# Fitting a helical minibinder to a DUF3347 protein

How can one small protein complement a surface that is greasy at one end and charged at the other? The target, a DUF3347 domain-containing protein from Acidobacteriota, offers a largely hydrophobic N-terminal helix, a polar stretch around Q24 to Q31, and then acidic side chains mixed with nonpolar ones. A 94-residue minibinder lays two helices along this site. All structures and binding outcomes here are computed, not measured.

Target sequence: MTSFRFTTIVAAFVLSAMSLPAAQEGTTAAQAFEHYEAVRTALAGDTLKEVDTHAKALTPLAEELAGPAARKAGEQLASAKDIEAARLQFGTLSEALVPKFMEADLPGVKGFMCEMKKKPWVQQGEKVENPYYGKSMATCGTPMKAAK

Starting binder: NMNMKEIIIMMIKILMKQIIKLIKMIIKVQRRMELMKENEQEAREKGEPEEKQEELREINRKSMRQSQQQLRALKLQIIIKLILIILLIEELMQ

Predicted starting complex, target first:
Amino acid sequence: MTSFRFTTIVAAFVLSAMSLPAAQEGTTAAQAFEHYEAVRTALAGDTLKEVDTHAKALTPLAEELAGPAARKAGEQLASAKDIEAARLQFGTLSEALVPKFMEADLPGVKGFMCEMKKKPWVQQGEKVENPYYGKSMATCGTPMKAAK
Amino acid sequence: NMNMKEIIIMMIKILMKQIIKLIKMIIKVQRRMELMKENEQEAREKGEPEEKQEELREINRKSMRQSQQQLRALKLQIIIKLILIILLIEELMQ
Repeated sequence: MTSFRFTTIVAAFVLSAMSLPAAQEGTTAAQAFEHYEAVRTALAGDTLKEVDTHAKALTPLAEELAGPAARKAGEQLASAKDIEAARLQFGTLSEALVPKFMEADLPGVKGFMCEMKKKPWVQQGEKVENPYYGKSMATCGTPMKAAK
Repeated sequence: NMNMKEIIIMMIKILMKQIIKLIKMIIKVQRRMELMKENEQEAREKGEPEEKQEELREINRKSMRQSQQQLRALKLQIIIKLILIILLIEELMQ
């Protein structure tokens, strides 16, 4: 026989369980995206300005989202000496992080694929600004389907 | 009842597994906060320009506030689950 008290405990149990995985991953993903977008914007504009600072902030978040390979790519991005090295590591980071950003379904965040480099990225908004080629091929990017 | 008691025990086990996950998340957030402090110390030791050091401090202040809010939320979830475990143990002992 199920009591009213037990039924209330079960309802609280279910509500408690519903908030844990999605809310925490979304919070970490939103924080990571702020730094990721700053790096993407810089690379799309052909500059390393503030890239190392944002990459350092992104690195622990990338590890939390996608594991030690993402951490390593973040560390390499933070220490990159030129923009091509930074773009290489940004691509490695993006391969690990883009699925997580798409899964988090962040408002206004869109995914793209650079067909020439075979590297994905995400950005705020639909105006394609390719981080791998910057201004030389700014609009090069194929929209990716939203995560399922 | 045997079925009711088995359900209660299963719920307690699930809550304990969730608490372990939350503790692991807390450790990750605390590690992130410590890395922010280490990055600031490294910039000072390398003699980075003051403008760059202030840029890093400002980014870390925002990240620190966000991390502290996340930490509070994680701790609150643990408290709620511990209360539920206590209530379930009371049901089990009836």

Every swap is in the binder. Each candidate is built from, and compared with, the best design so far, called the reference.

## 1. L15Q and K28L

The binder bearing L15Q and K28L is predicted to engage the target more tightly than the starting design does, and becomes the reference. Both positions, in the first helix, keep their partners: Q15 lies against target F13, and L28 against target E64. Binder Q77 and L84 newly reach target L20 and F13, while L87 leaves target I9. Neither swap can be credited alone.

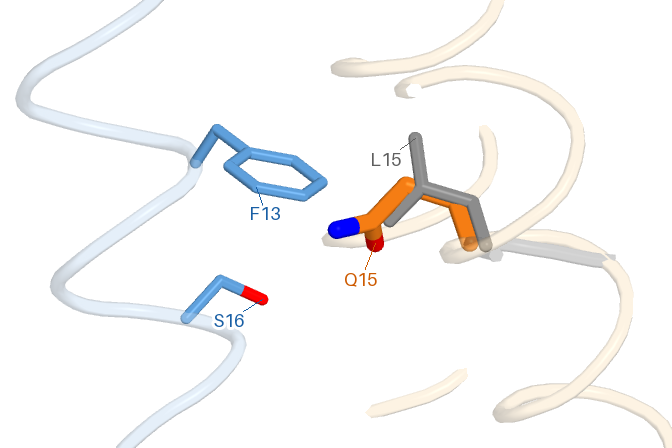
L15Q near target F13 and S16, with the old side chain gray, the new one orange and target residues blue. In every panel, a dashed line is a polar contact in that particular model; the text follows the consensus of the predictions, so the two can differ.

## 2. L22Q and I59L

If L22Q and I59L are introduced, predicted binding weakens sharply. L22 only grazes target L20, and glutamine finds no lasting partner. In the second helix, I59 rests on target T53 and H54, whereas leucine trades T53 for H35. Moving the side chain's branch point may spoil the fit, though L22Q could also contribute.

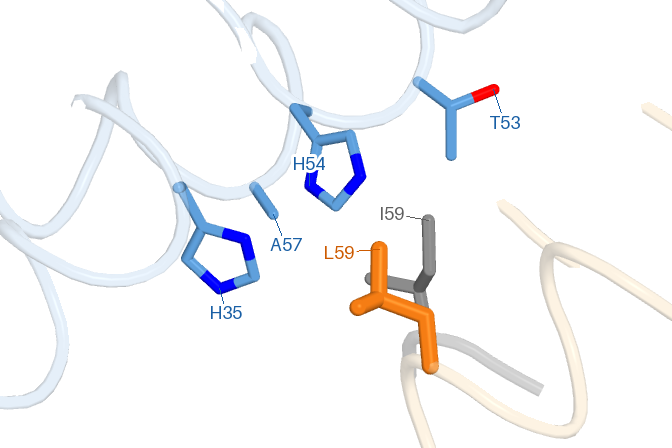
I59L with target H35, T53, H54 and A57.

## 3. Q18W and K52N

Predicted binding after Q18W and K52N: reduced. Tryptophan spreads over target A17, L20 and P21, where glutamine made little contact. But neutral, shorter N52 loses the salt bridge to target D52, and binder E55 lets go of target T53. The added nonpolar contact may not repay these losses.

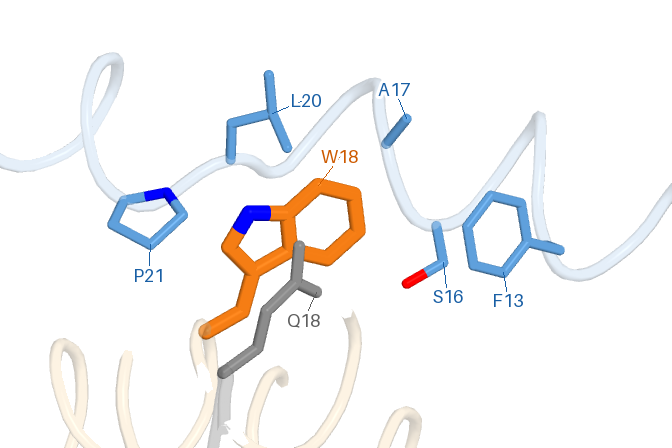
Q18W with target S16, A17, L20 and P21.

## 4. Q18V and E55A

The binder bearing Q18V and E55A is expected to hold the target less tightly than the reference does. V18 meets target P21. Alanine removes a negative charge close to target E50 and D52, but also gives up E55's hydrogen bond and packing with target T53. Shortening this side chain may cost more than the relief from repulsion is worth.

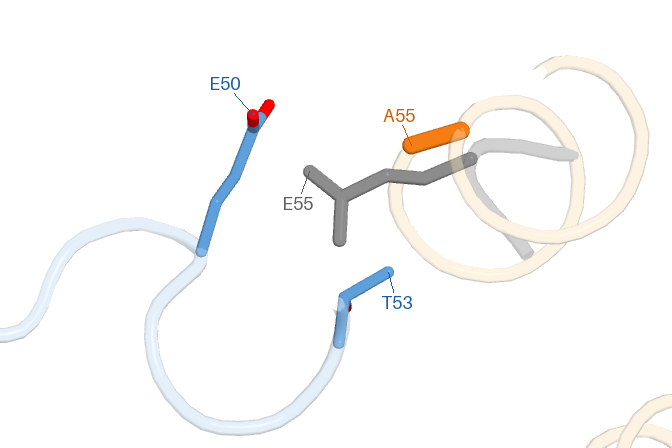
E55A with target E50 and T53.

## 5. Q66L and L84P

With Q66L and L84P, predicted binding stays about the same, so the reference stands. L66 leans on target Q31 as glutamine did. Position 84 moves from target F13 to A12 and S16, and binder K81 loses a hydrogen bond to target S16. Proline usually disrupts helices, and the contacts do not explain its tolerance here.

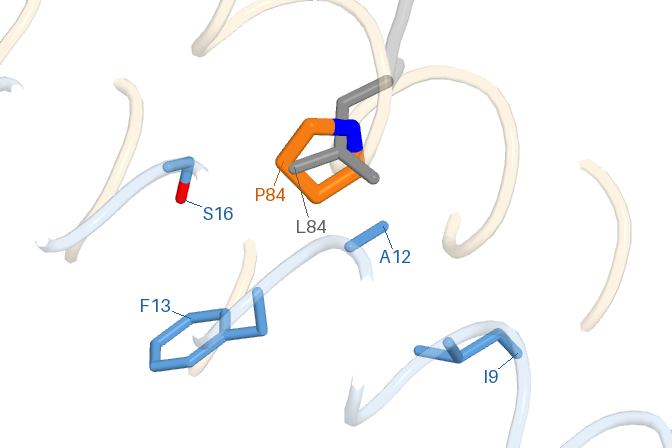
L84P with target A12, F13 and S16.

## 6. I7V and R32K

Predicted binding after I7V and R32K: greatly reduced, with no reliable placement of the binder. In the reference, I7 merely brushes target F6, while R32 lies across target P60 and L61 and forms a salt bridge with E64. Lysine keeps the charge but lacks arginine's broad, flat guanidinium group, making R32K the likelier cause.

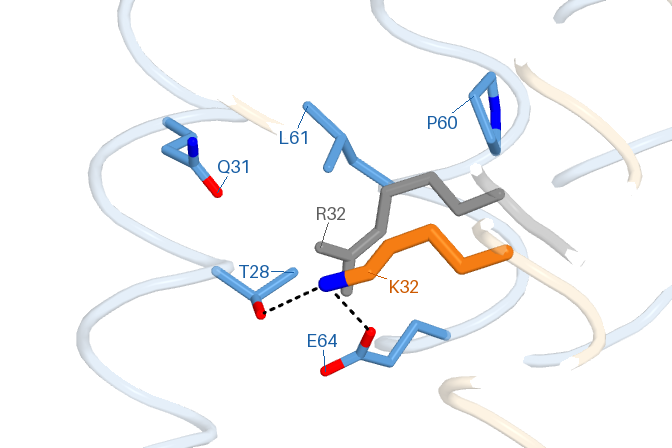
R32K with target P60, L61 and E64.

## 7. R31Y and Q70R

The binder bearing R31Y and Q70R is predicted to bind far more weakly, and its position on the target becomes uncertain. R31 has no persistent contact to lose. Q70, however, touches target T27 and hydrogen-bonds to T28 and Q31. A longer arginine, whose side chain donates hydrogen bonds but cannot accept them, probably fits this polar patch poorly.

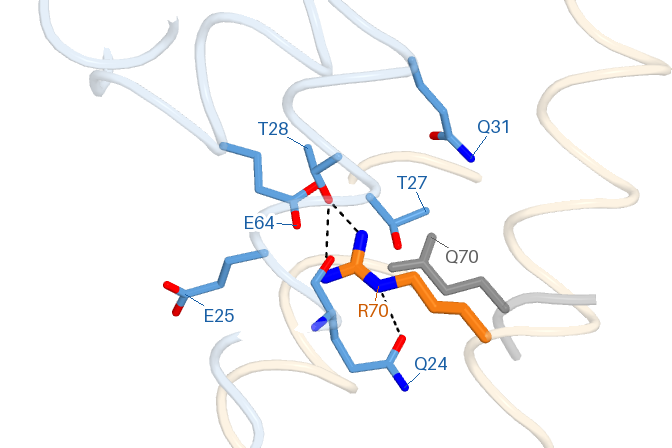
Q70R with target Q24, T27, T28 and Q31.

## 8. L28V and K52R

If L28V and K52R are introduced, modelled binding falls steeply. V28 still touches target E64, and R52 keeps the salt bridge to target D52. Binder E55 loses its packing against target T53, but these modest changes do not explain so large a drop.

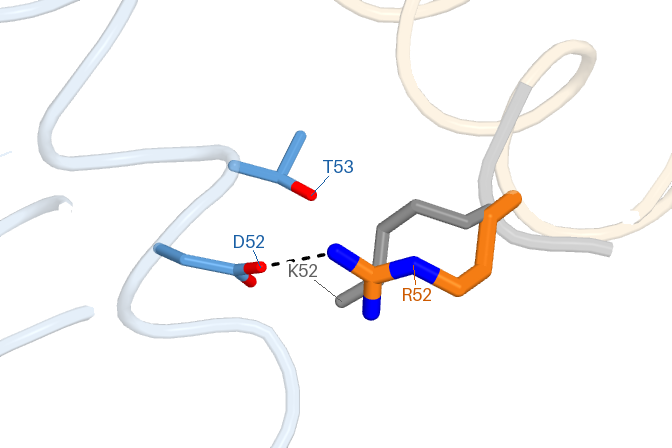
K52R with target D52 and T53.

## 9. M4V and E91I

Predicted binding after M4V and E91I: essentially unchanged, and neither swap is kept. V4 loses methionine's contact with target F6. I91 gives up a salt bridge to target R5 and only skims I9. These contacts near the binder's termini appear dispensable.

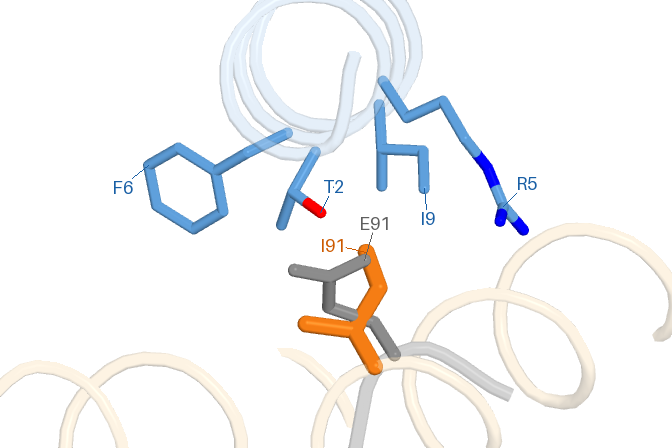
E91I with target R5, F6 and I9.

## 10. I14L and R32Q

The binder bearing I14L and R32Q is expected to bind much less tightly, and no dependable arrangement of the complex emerges. In the reference, I14 contacts target F13. Glutamine at 32 removes the charge that pairs with target E64. Both replacements of R32 so far accompany a collapse, which implicates arginine without isolating it.

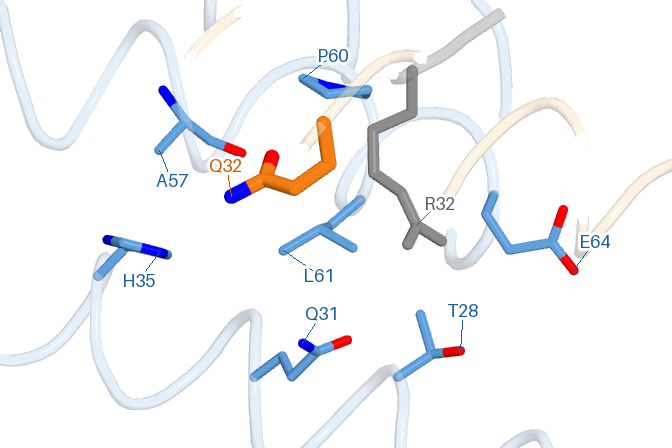
R32Q with target P60, L61 and E64.

## 11. M11L and S63L

If M11L and S63L are introduced, predicted binding improves, and this candidate becomes the reference. L11 keeps target F13 but loses V10. S63 hardly reaches target H35, whereas leucine settles against target A57 and L61. Covering that nonpolar patch is a plausible source of the gain, even as binder Q70 loses its hydrogen bond to target Q31.

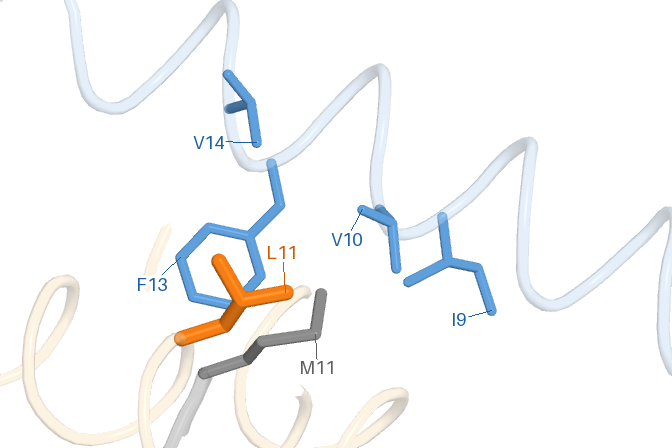
M11L with target V10 and F13.

## 12. I59L and L74N

Predicted binding after I59L and L74N: strongly reduced. L59 again reaches target H35, this time keeping T53 and H54. N74 replaces leucine's packing against target Q24 with a hydrogen bond, while binder Q70 loses its bond to that residue's backbone. I59L recurs from candidate 2, suggesting that leucine suits the position poorly even when T53 stays in reach.

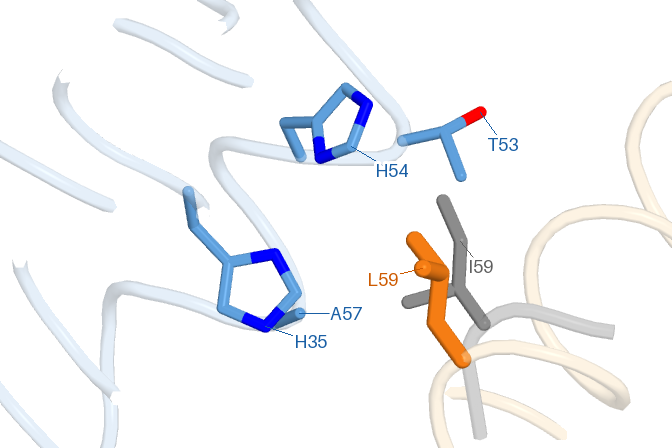
I59L with target H35, T53, H54 and A57.

## 13. E55K and Q94L

The binder bearing E55K and Q94L is predicted to engage the target about as tightly as the reference, which stays. K55 turns repulsion from target E50 into a salt bridge and still lies against T53, but loses the hydrogen bond there. These effects may cancel. At the binder's tip, either residue at 94 scarcely meets target R5.

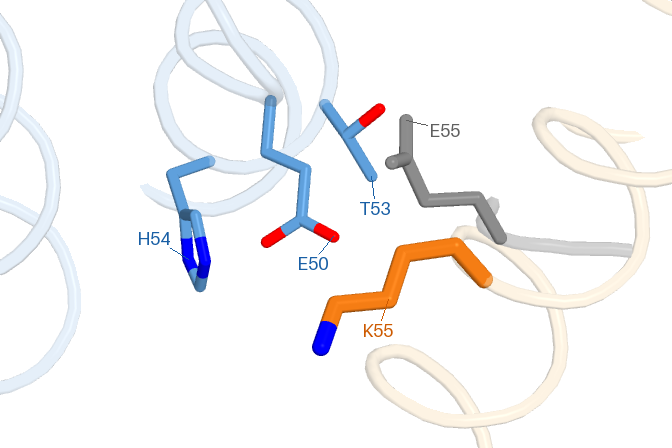
E55K with target E50 and T53.

## 14. L28V and L84F

With L28V and L84F, binding is expected to weaken. F84 makes fuller contact with target F13 than leucine does, and V28 remains beside target E64. However, binder Q18 and K21 lose target P21, and Q70 loses its bond to the target Q24 backbone. As in candidate 8, the shorter valine is a suspect, though never tested alone.

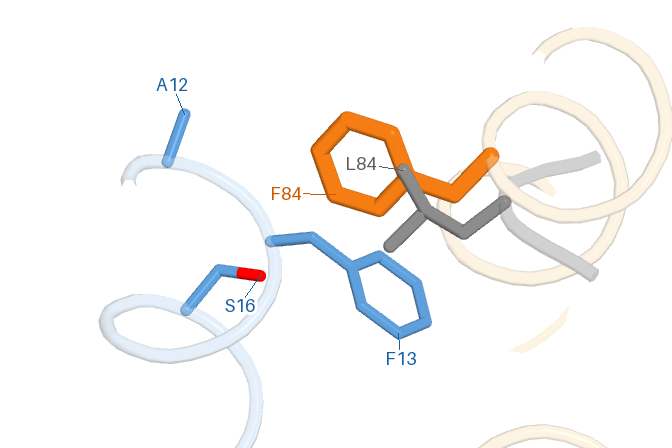
L84F with target A12, F13 and S16.

## 15. L11W and I59V

Predicted binding after L11W and I59V: improved, making this the reference. W11 offers target F13 a broad aromatic surface. V59 keeps target T53 and releases H54, retaining the branch near the backbone that isoleucine has and leucine lacks. Binder Q70 regains its hydrogen bond to target Q31, and K62 packs against target E34. Either swap, or both, could be responsible.

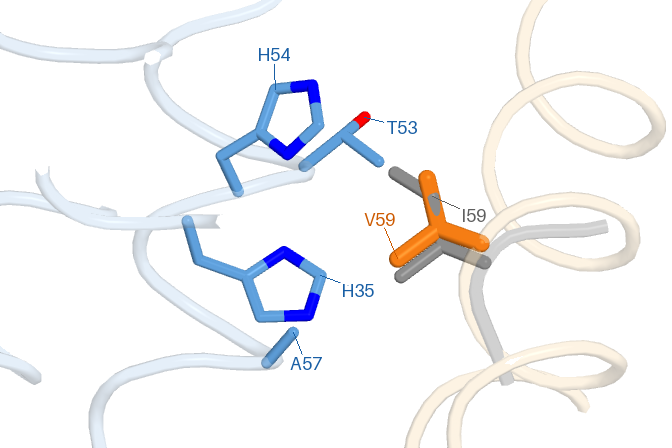
I59V with target T53 and H54.

## 16. L56V and Q70F

The binder bearing L56V and Q70F is predicted to hold the target far less tightly. Position 56 remains at the fringe of target T53. F70 lies against target Q24 and T27, but its ring cannot replace glutamine's hydrogen bonds to T28, Q31 and the Q24 backbone. Together with candidate 7, this suggests a need for glutamine's particular size and polarity.

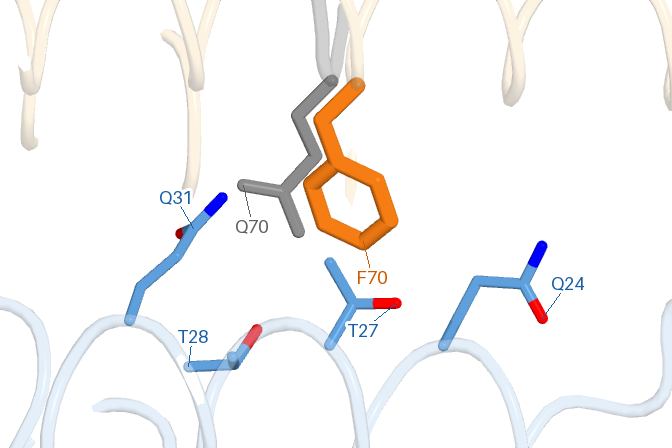
Q70F with target Q24, T27, T28 and Q31.

## 17. Q15I and R31K

If Q15I and R31K are introduced, predicted binding weakens. Q15 hydrogen-bonds to target S16 in this reference, whereas isoleucine has no stable contact. K31 loses arginine's faint touch on target E63. The binder shifts, gaining contacts with target I9, V10 and F13 while its Q18, K21 and L22 all leave target P21. The glutamine may help hold the first helix in register.

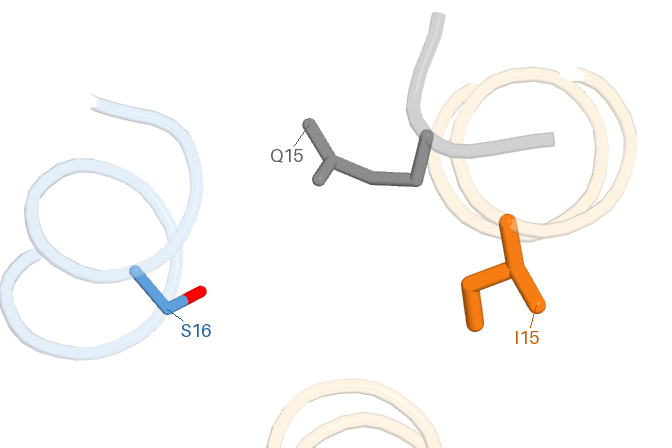
Q15I with target S16.

## What the target wants

The best design is candidate 15, which carries M11W, L15Q, K28L, I59V and S63L relative to the start. Its predicted binding is far stronger, and its interface is modelled with confidence.

Final binder: NMNMKEIIIMWIKIQMKQIIKLIKMIILVQRRMELMKENEQEAREKGEPEEKQEELREVNRKLMRQSQQQLRALKLQIIIKLILIILLIEELMQ

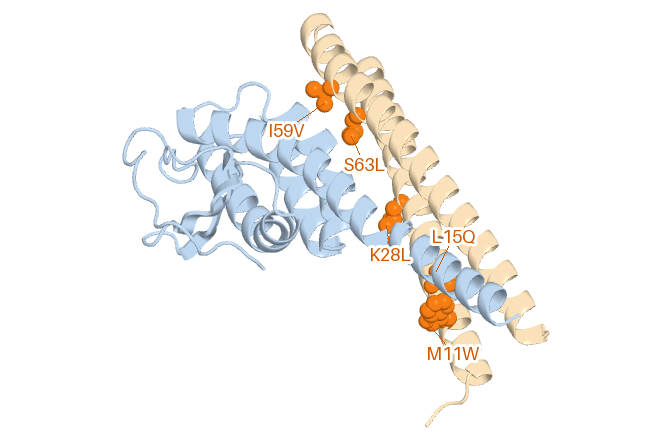
The final complex, with the target pale blue, the binder pale orange and side chains that differ from the start as orange spheres.

Because the swaps come in pairs, each preference is an inference. The predictions most clearly favor two binder anchors: arginine at 32, spanning target P60, L61 and E64, and glutamine at 70, hydrogen-bonding to target Q24, T28 and Q31.

Around them, the predictions favor tryptophan at binder position 11 against target F13, glutamine at 15 beside target S16, leucine at 28 by target E64, and leucine at 63 over target A57 and L61. Binder position 59 seems to suit a beta-branched residue, valine or isoleucine, against target T53. Lysine is preferred at 52, opposite target D52, and position 55 accepts a long side chain of either charge. The binder's termini appear more forgiving.

The predictions argue against replacing either anchor, placing leucine at 59 or shortening 28 to valine. They also discourage adding hydrophobic contact at the expense of well-placed polar bonds, or assuming that a similar side chain will fit equally well.